Biochemist: The target is a bacterial DNA polymerase beta: MKEFDTTNNKILDELVRRILKVVKPKRLILFGSAARGEMNSESDLDILVVMPDGIHRRRTAQTIYRSLTGLGMAKDIIVVTETDVKEHGANTSLVLYPALREGKELYYATG

The starting minibinder is: QSLDEIDRELLEILKKKKGVEFIKGGSFPDFELKNPTEKEAKEILRIIREFARKKGVSNYYVQDFQKNFPSKYRELFKRRQ

Predicted complex (target, then binder):
Amino acid sequence: MKEFDTTNNKILDELVRRILKVVKPKRLILFGSAARGEMNSESDLDILVVMPDGIHRRRTAQTIYRSLTGLGMAKDIIVVTETDVKEHGANTSLVLYPALREGKELYYATG
Amino acid sequence: QSLDEIDRELLEILKKKKGVEFIKGGSFPDFELKNPTEKEAKEILRIIREFARKKGVSNYYVQDFQKNFPSKYRELFKRRQ
Repeated sequence: MKEFDTTNNKILDELVRRILKVVKPKRLILFGSAARGEMNSESDLDILVVMPDGIHRRRTAQTIYRSLTGLGMAKDIIVVTETDVKEHGANTSLVLYPALREGKELYYATG
Repeated sequence: QSLDEIDRELLEILKKKKGVEFIKGGSFPDFELKNPTEKEAKEILRIIREFARKKGVSNYYVQDFQKNFPSKYRELFKRRQ
């Protein structure tokens, strides 16, 4: 059914637009059930935000959450840095691993 | 009170808990849980939630700690209070 996919695309486009207005990420990655096409009414949009080094991860997450007020979907924002990806991206016990391996790129900075 | 100061206070509390390793100079995570049982993970999450409530920070502050836990325990964060 493509109607759900079309709705998700509009929500994801708006999510990306709002995030880019308030922070400058290197990558935005959709993961979890939405990335696997398994969304239901109880599911969150799981977003991994890869930022440049030097930012405060929890403050950045708060800024992003504030920008997403009223989006109409539950969302789960996890902020990491480029060094986090390098140092921990292969740790199979952490959420970072499946997010990087199985996630769908919503945004990638070309720089 | 700045978020940096709030984080520092929480990490001081967590330093006292068995199985929590504070990562000096690391960029991620601020701490690790060393092979925790579900009971141990629940206890650490309970401490984080109570601290956040007492400080008046949003639940989104708590949600960011998912990256500090083994991924198999993510469902603990999905059970809203």

Where do they meet?

Structural biologist: Binder helix 1 sits against target H56, R58 and R59, and the loop around binder F28 reaches target V80, D84 and H88. Helix 3 also meets target R58, and the loop after it approaches target D44, D46 and D76. Every structure and binding effect here is computed, not measured.

Biochemist: Determine whether binding rises after K67→W/S71→Y.

Structural biologist: Yes, it is predicted to rise, and this becomes the working design. In helix 3, K67 puts a positive charge near target R58. Tryptophan removes it, packs against target F31, D76, I77, I78 and V95, and hydrogen-bonds to I77's backbone. In the following loop, Y71 loses a backbone bond to target S93 but adds packing on P98. Aromatic rings plausibly suit this largely hydrophobic patch, though neither mutation is isolated.

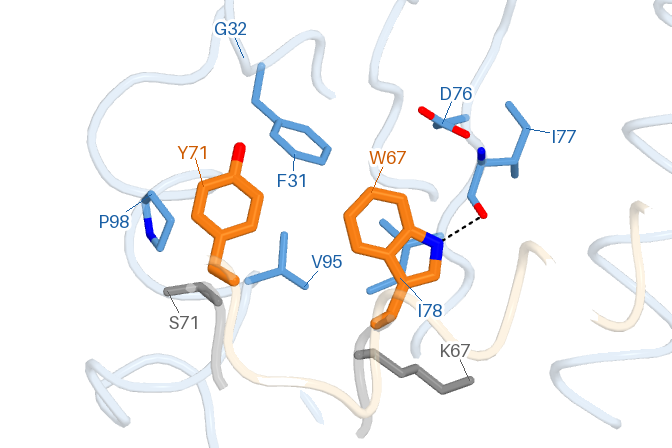
K67→W/S71→Y near target F31, I77, I78, V95 and P98, with old side chains gray, new ones orange and target residues blue. These views use one predicted model apiece and draw its polar contacts as dashes; the discussion ignores those that don't recur across predictions.

Biochemist: Does G26→S reduce the binder's hold?

Structural biologist: No, the modelled hold becomes firmer, so the working design takes S26. The loop glycine only grazes target D84, whereas serine's hydroxyl offers a hydrogen bond to target H88.

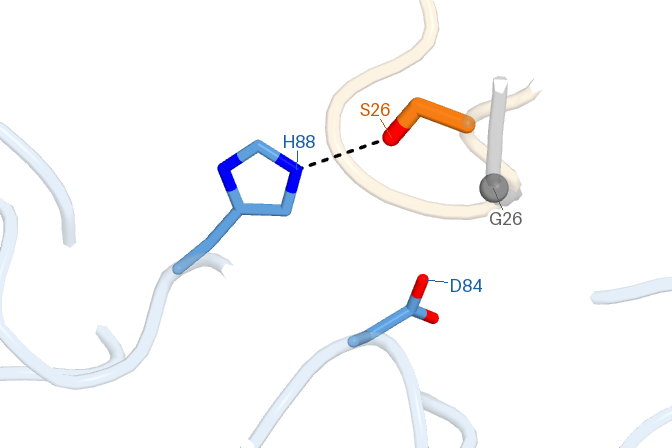
G26→S with target D84 and H88.

Biochemist: Is binding enhanced by F28→N?

Structural biologist: No, predicted binding is greatly diminished. The loop phenylalanine packs against target R57, I78, V80, D84 and L96. Asparagine engages only R57, and in this context its hydrogen bonds apparently cannot replace that burial.

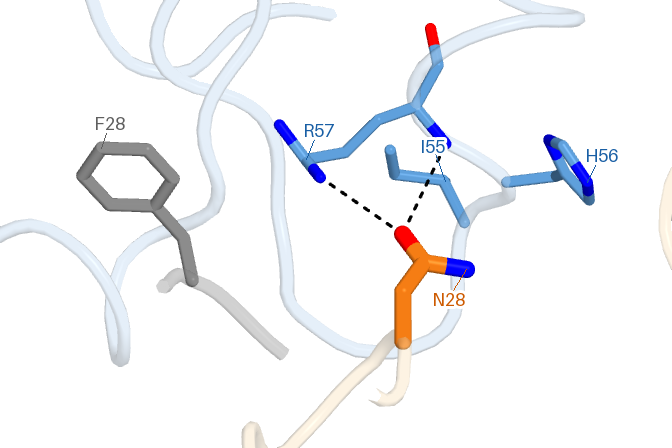
F28→N with target I55, H56 and R57, the old binder laid onto the new pose.

Biochemist: Is binding lower or higher after L3→A/S26→N/D64→S/R74→D?

Structural biologist: Much lower in the prediction, with a shifted pose. A3 loses most of leucine's packing, and N26 bonds to target R57 instead of H88. S64 gives up salt bridges to target R57 and R58, while D74 turns attraction to target D76 into likely repulsion. Any of these could contribute.

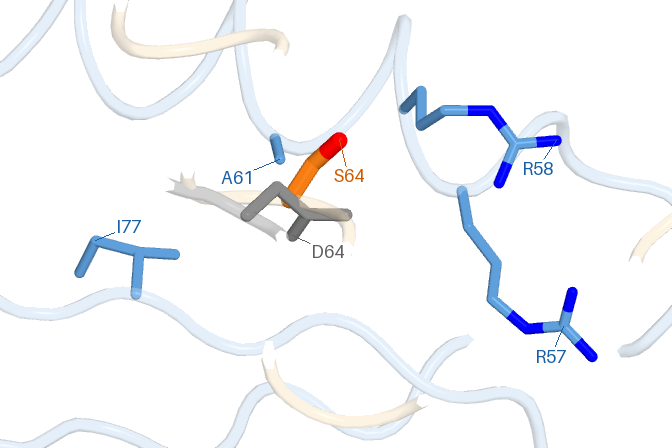
D64→S with target R57, R58, A61 and I77.

Biochemist: Does binding rise with L3→M/S27→T/Y61→F/F65→N?

Structural biologist: No, computed binding falls sharply. M3 and F61 still pack on target R58, but N65 replaces a ring against that arginine with a hydrogen bond. T27 loses serine's bonds to target R57 and D84. The changes at 27 and 65 are plausible causes, but this variant cannot separate them.

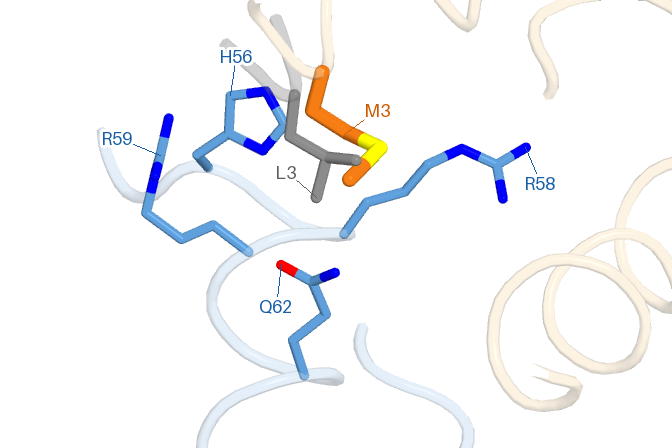
L3→M with target H56, R58, R59 and Q62.

Biochemist: Does I23→A/Y61→I/F65→L/K78→D loosen the hold?

Structural biologist: Yes, the predicted hold is reduced. Position 23 makes no lasting contact either way. L65 still lies against target R58, but I61 no longer does. D78 loses lysine's salt bridge to target D44, putting an acid in a loop that faces acids.

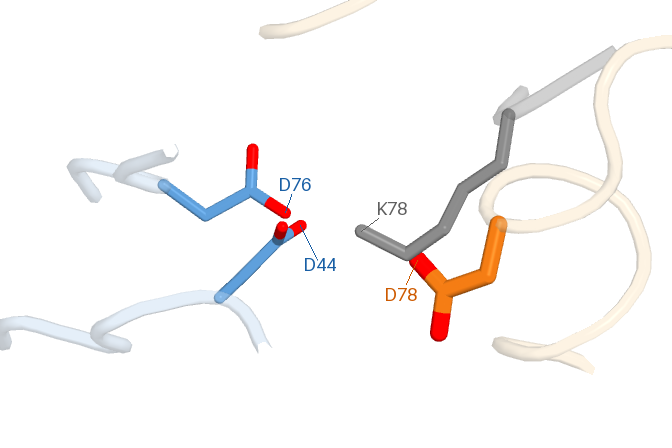
K78→D with target D44 and D76.

Biochemist: Does S26→Y/P29→Q/D64→Y/Q66→K enhance binding?

Structural biologist: No, modelled binding is much diminished. Y26 packs on target H88 and L94, which Q29 abandons. Y64 trades two salt bridges for packing on target R58 and A61. K66 gains a salt bridge to target D76, but binder R74 loses its own, so the added charge may bring little.

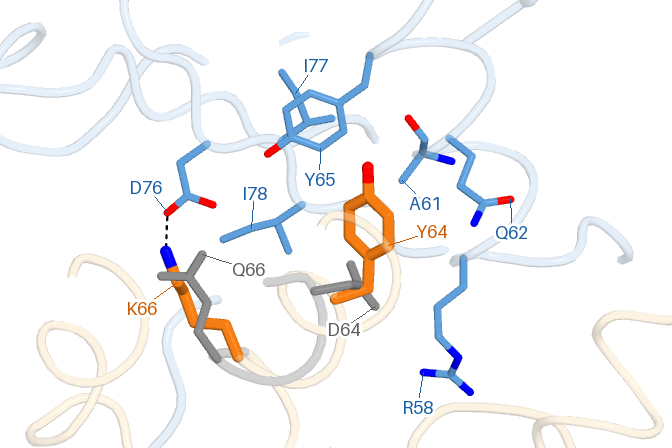
D64→Y/Q66→K with target R58, A61, Y65 and D76.

Biochemist: Is binding lower or higher with F65→I?

Structural biologist: It is predicted to be far lower. Phenylalanine in helix 3 rests against target R58, which isoleucine hardly reaches, and the pose shifts. A flat ring probably suits the arginine better than a short, branched chain does.

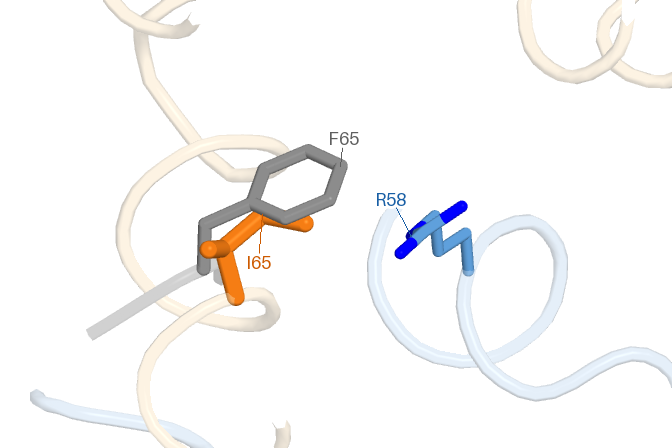
F65→I with target R58.

Biochemist: Determine whether binding rises after E32→L.

Structural biologist: No, it falls steeply in the prediction. This strand 2 residue exchanges a hydrogen bond to target N91 for packing on L94. The binder shifts, and its F28 leaves target R57 and I78, so the new contact may come at the expense of others.

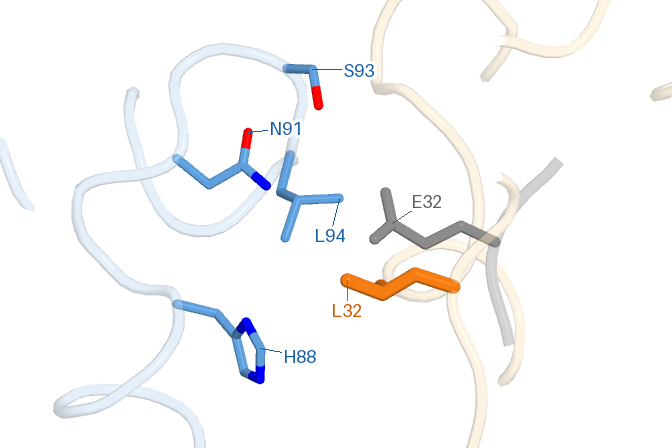
E32→L with target H88, N91, S93 and L94.

Biochemist: Does D64→Q reduce the hold?

Structural biologist: Yes, the computed hold is reduced. Glutamine reaches from helix 3 to bond with the backbone of target I77 and V79, but being neutral, it forfeits the salt bridges to R57 and R58. The pose moves, also costing binder S27 and F28 some contacts.

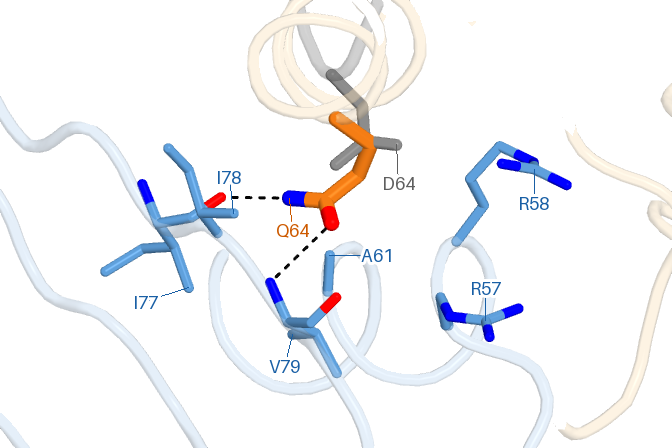
D64→Q with target R57, R58, I77 and V79.

Biochemist: Is binding enhanced by S27→G?

Structural biologist: No, it is predicted to be greatly diminished. Serine ties the loop to target R57 and D84, while glycine makes no stable contact. The pose shifts and binder F28 leaves target I78 and V80, suggesting that serine helps seat the ring.

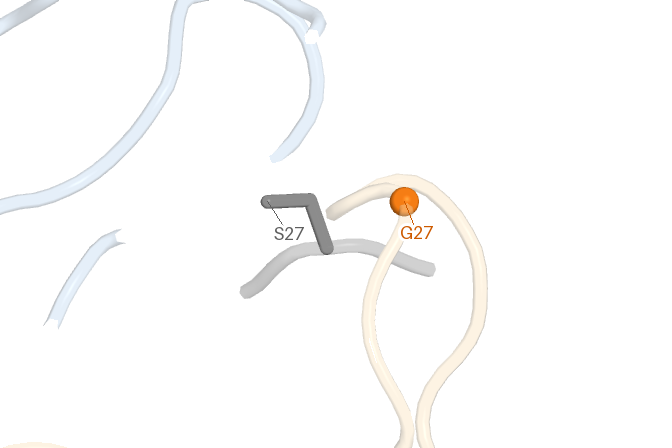
S27→G, the old binder laid onto the new pose, with no target residue close enough to draw.

Biochemist: Is binding lower or higher after F28→Y?

Structural biologist: Far lower, as modelled. Tyrosine lies against target H56, R57 and R58 instead of the patch around I78, V80 and L96. Its hydroxyl may be hard to accommodate where phenylalanine sits.

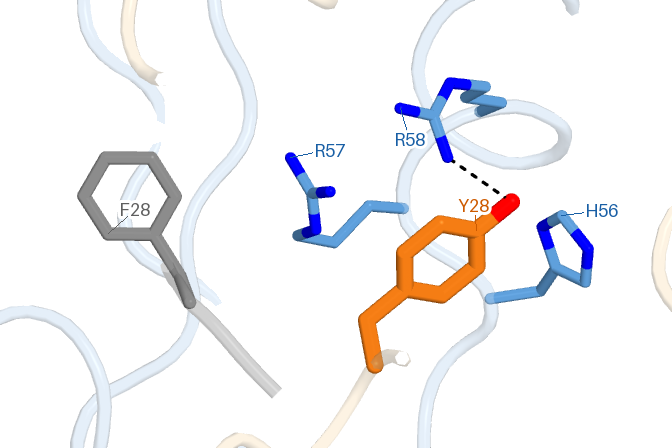
F28→Y with target H56, R57 and R58, the old binder laid onto the new pose.

Biochemist: Does binding rise with L3→E/D64→Q?

Structural biologist: No, predicted binding drops sharply, and the pose shifts. Q64 again trades salt bridges for a bond to target V79's backbone. E3 stays against target R59 but loses R58 and forms no salt bridge. The drop exceeds that for D64→Q alone, suggesting that leucine's packing matters.

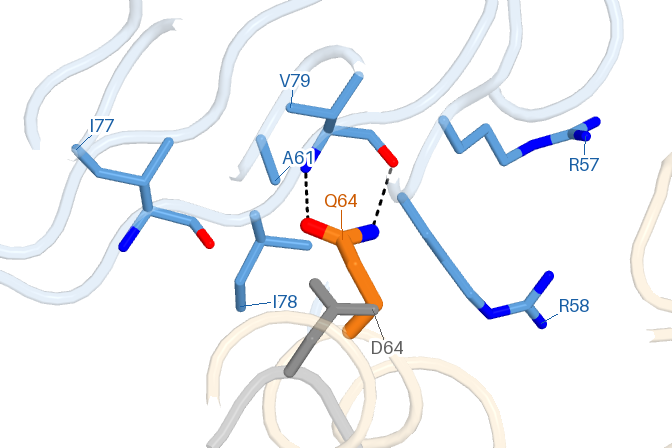
D64→Q with target R57, R58, A61 and V79.

Biochemist: Does E32→R/Q66→D/R74→E/K78→R weaken the hold?

Structural biologist: Yes, the predicted hold is much weaker, and the pose is too uncertain to assign contacts. Binder Q66 and R74 both engage target D76 in the working design, so acids there might be repelled. R32 reverses the charge of the residue bonded to target N91, while R78 stays positive.

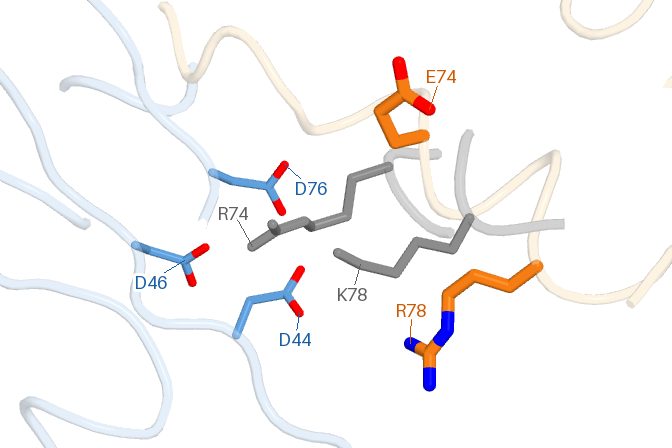
R74→E/K78→R with target D44, D46 and D76, the variant laid onto the earlier design's pose.

Biochemist: Is binding enhanced by F22→I/E32→L?

Structural biologist: No, computed binding is diminished. L32 again swaps target N91 for L94, and the pose shifts. Position 22, in strand 1, has no persistent target contact, so the contacts don't explain why this loss is milder than with E32→L alone.

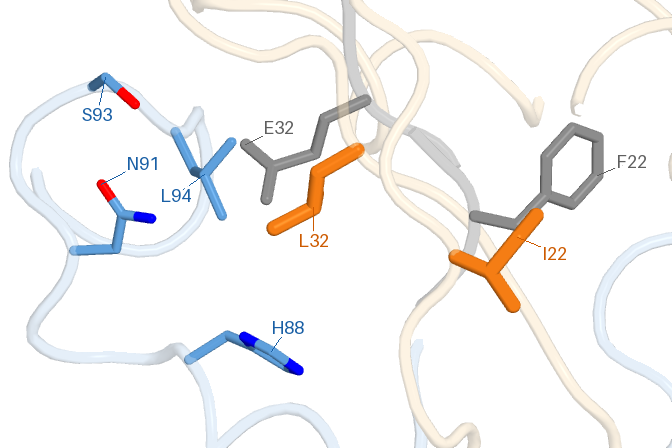
F22→I/E32→L with target H88, N91, S93 and L94.

Biochemist: Is binding lower or higher after S26→G/S27→G?

Structural biologist: Lower in the prediction. The loop gives up its serines' hydrogen bonds to target H88, R57 and D84, and these glycines supply only a faint touch on D84.

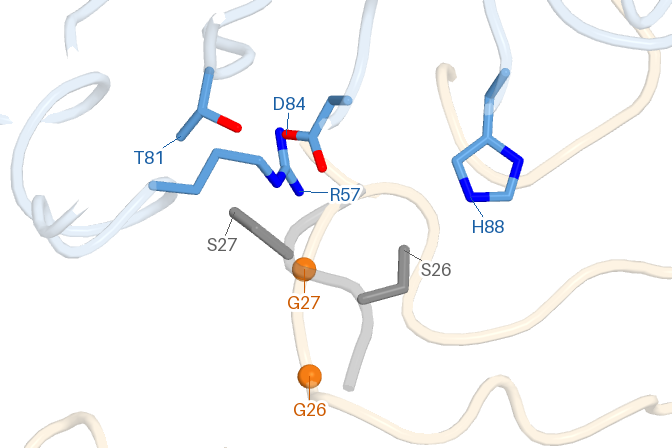
S26→G/S27→G with target R57, T81, D84 and H88.

Biochemist: Determine whether binding rises after S26→G/S27→G/F28→N/D64→Q.

Structural biologist: Yes, it is predicted to rise greatly, and this becomes the working design. In a shifted pose, the loop trades its serine bonds and phenylalanine packing for backbone pairing: G26 with target G54, and N28 with I55. N28 also hydrogen-bonds to target R57, and binder P29 to R58. Q64 gives up its salt bridges, packs on target R58, A61, I78 and V79, and bonds to V79's backbone.

F28→N, D64→Q and the glycine pair each lower predicted binding separately, so the benefit belongs to the combination. Flexible glycines may let the loop adopt a shape in which asparagine is useful.

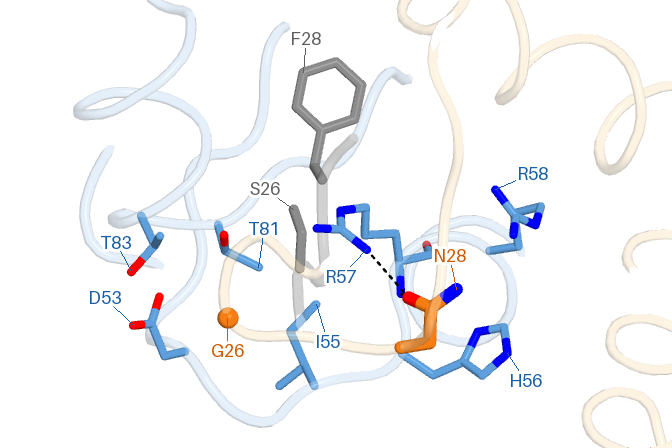
S26→G/F28→N with target I55, H56, R57 and R58, the old binder laid onto the new pose.

Biochemist: Does F65→P reduce that design's hold?

Structural biologist: Yes, the modelled hold is greatly reduced. Proline loses the ring's contact with target R58 and, lacking a backbone NH, may distort helix 3. Binder D7 also loses packing on target H56 and R58.

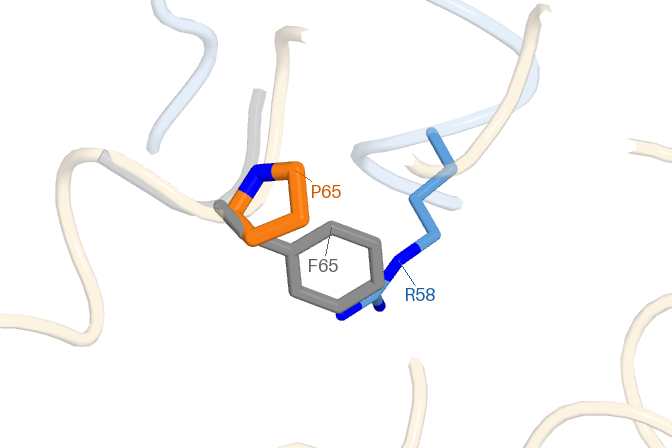
F65→P with target R58.

Biochemist: Is binding enhanced by D7→N?

Structural biologist: No, predicted binding is much diminished. This helix 1 aspartate hydrogen-bonds to target H56 and forms a salt bridge with R58. Asparagine is similar in size but only brushes them, which points to the charge as important.

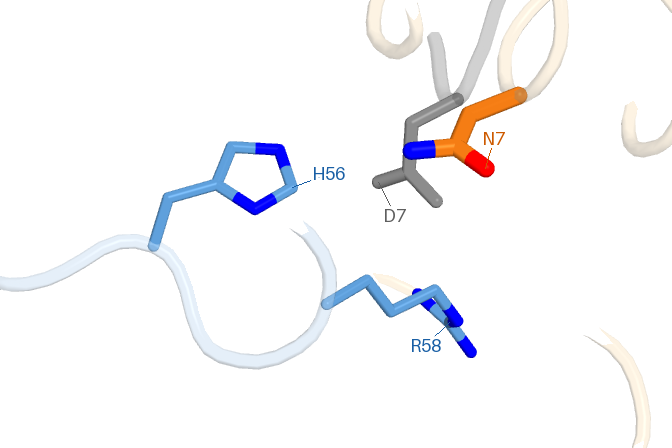
D7→N with target H56 and R58.

Biochemist: Which design is best overall?

Structural biologist: The one carrying S27→G/F28→N/D64→Q/K67→W/S71→Y, with position 26 back to glycine. It has a confidently modelled interface and is predicted to bind far better than the start: QSLDEIDRELLEILKKKKGVEFIKGGGNPDFELKNPTEKEAKEILRIIREFARKKGVSNYYVQQFQWNFPYKYRELFKRRQ

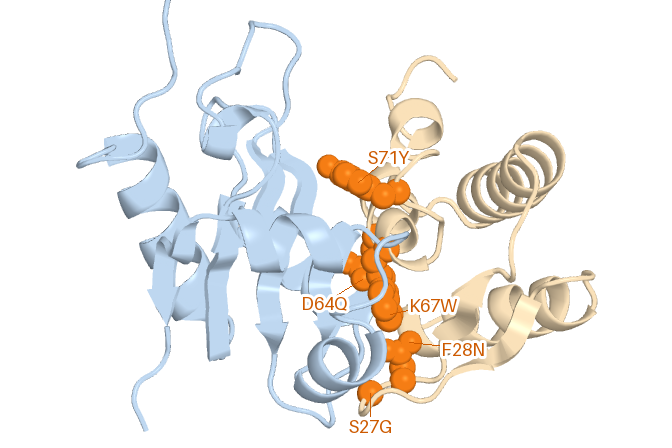
The whole final complex, target pale blue and binder pale orange, with side chains that differ from the start as orange spheres.

Biochemist: What does this target want from a binder?

Structural biologist: The predictions favor surrounding target R58 with acids and rings: binder D7 and D30 for salt bridges, Y61 and F65 for packing, with L3 and D4 at neighboring R59. They favor aromatics at 67 and 71, introduced as a pair. In the final pose, W67 covers target I78, V80 and L96, where F28 once sat, and Y71 covers L94, V95 and P98. Binder Q66 and R74 supply a hydrogen bond and a positive charge for target D76.

The favored loop has G26, G27 and N28 running along target G54 to R57, together with Q64 reaching V79's backbone. The predictions argue against installing that set piecemeal, neutralizing D7, replacing the ring at 65 or putting leucine at 32. Acids facing the target's acidic patch also look unfavorable, though they appear only alongside other mutations.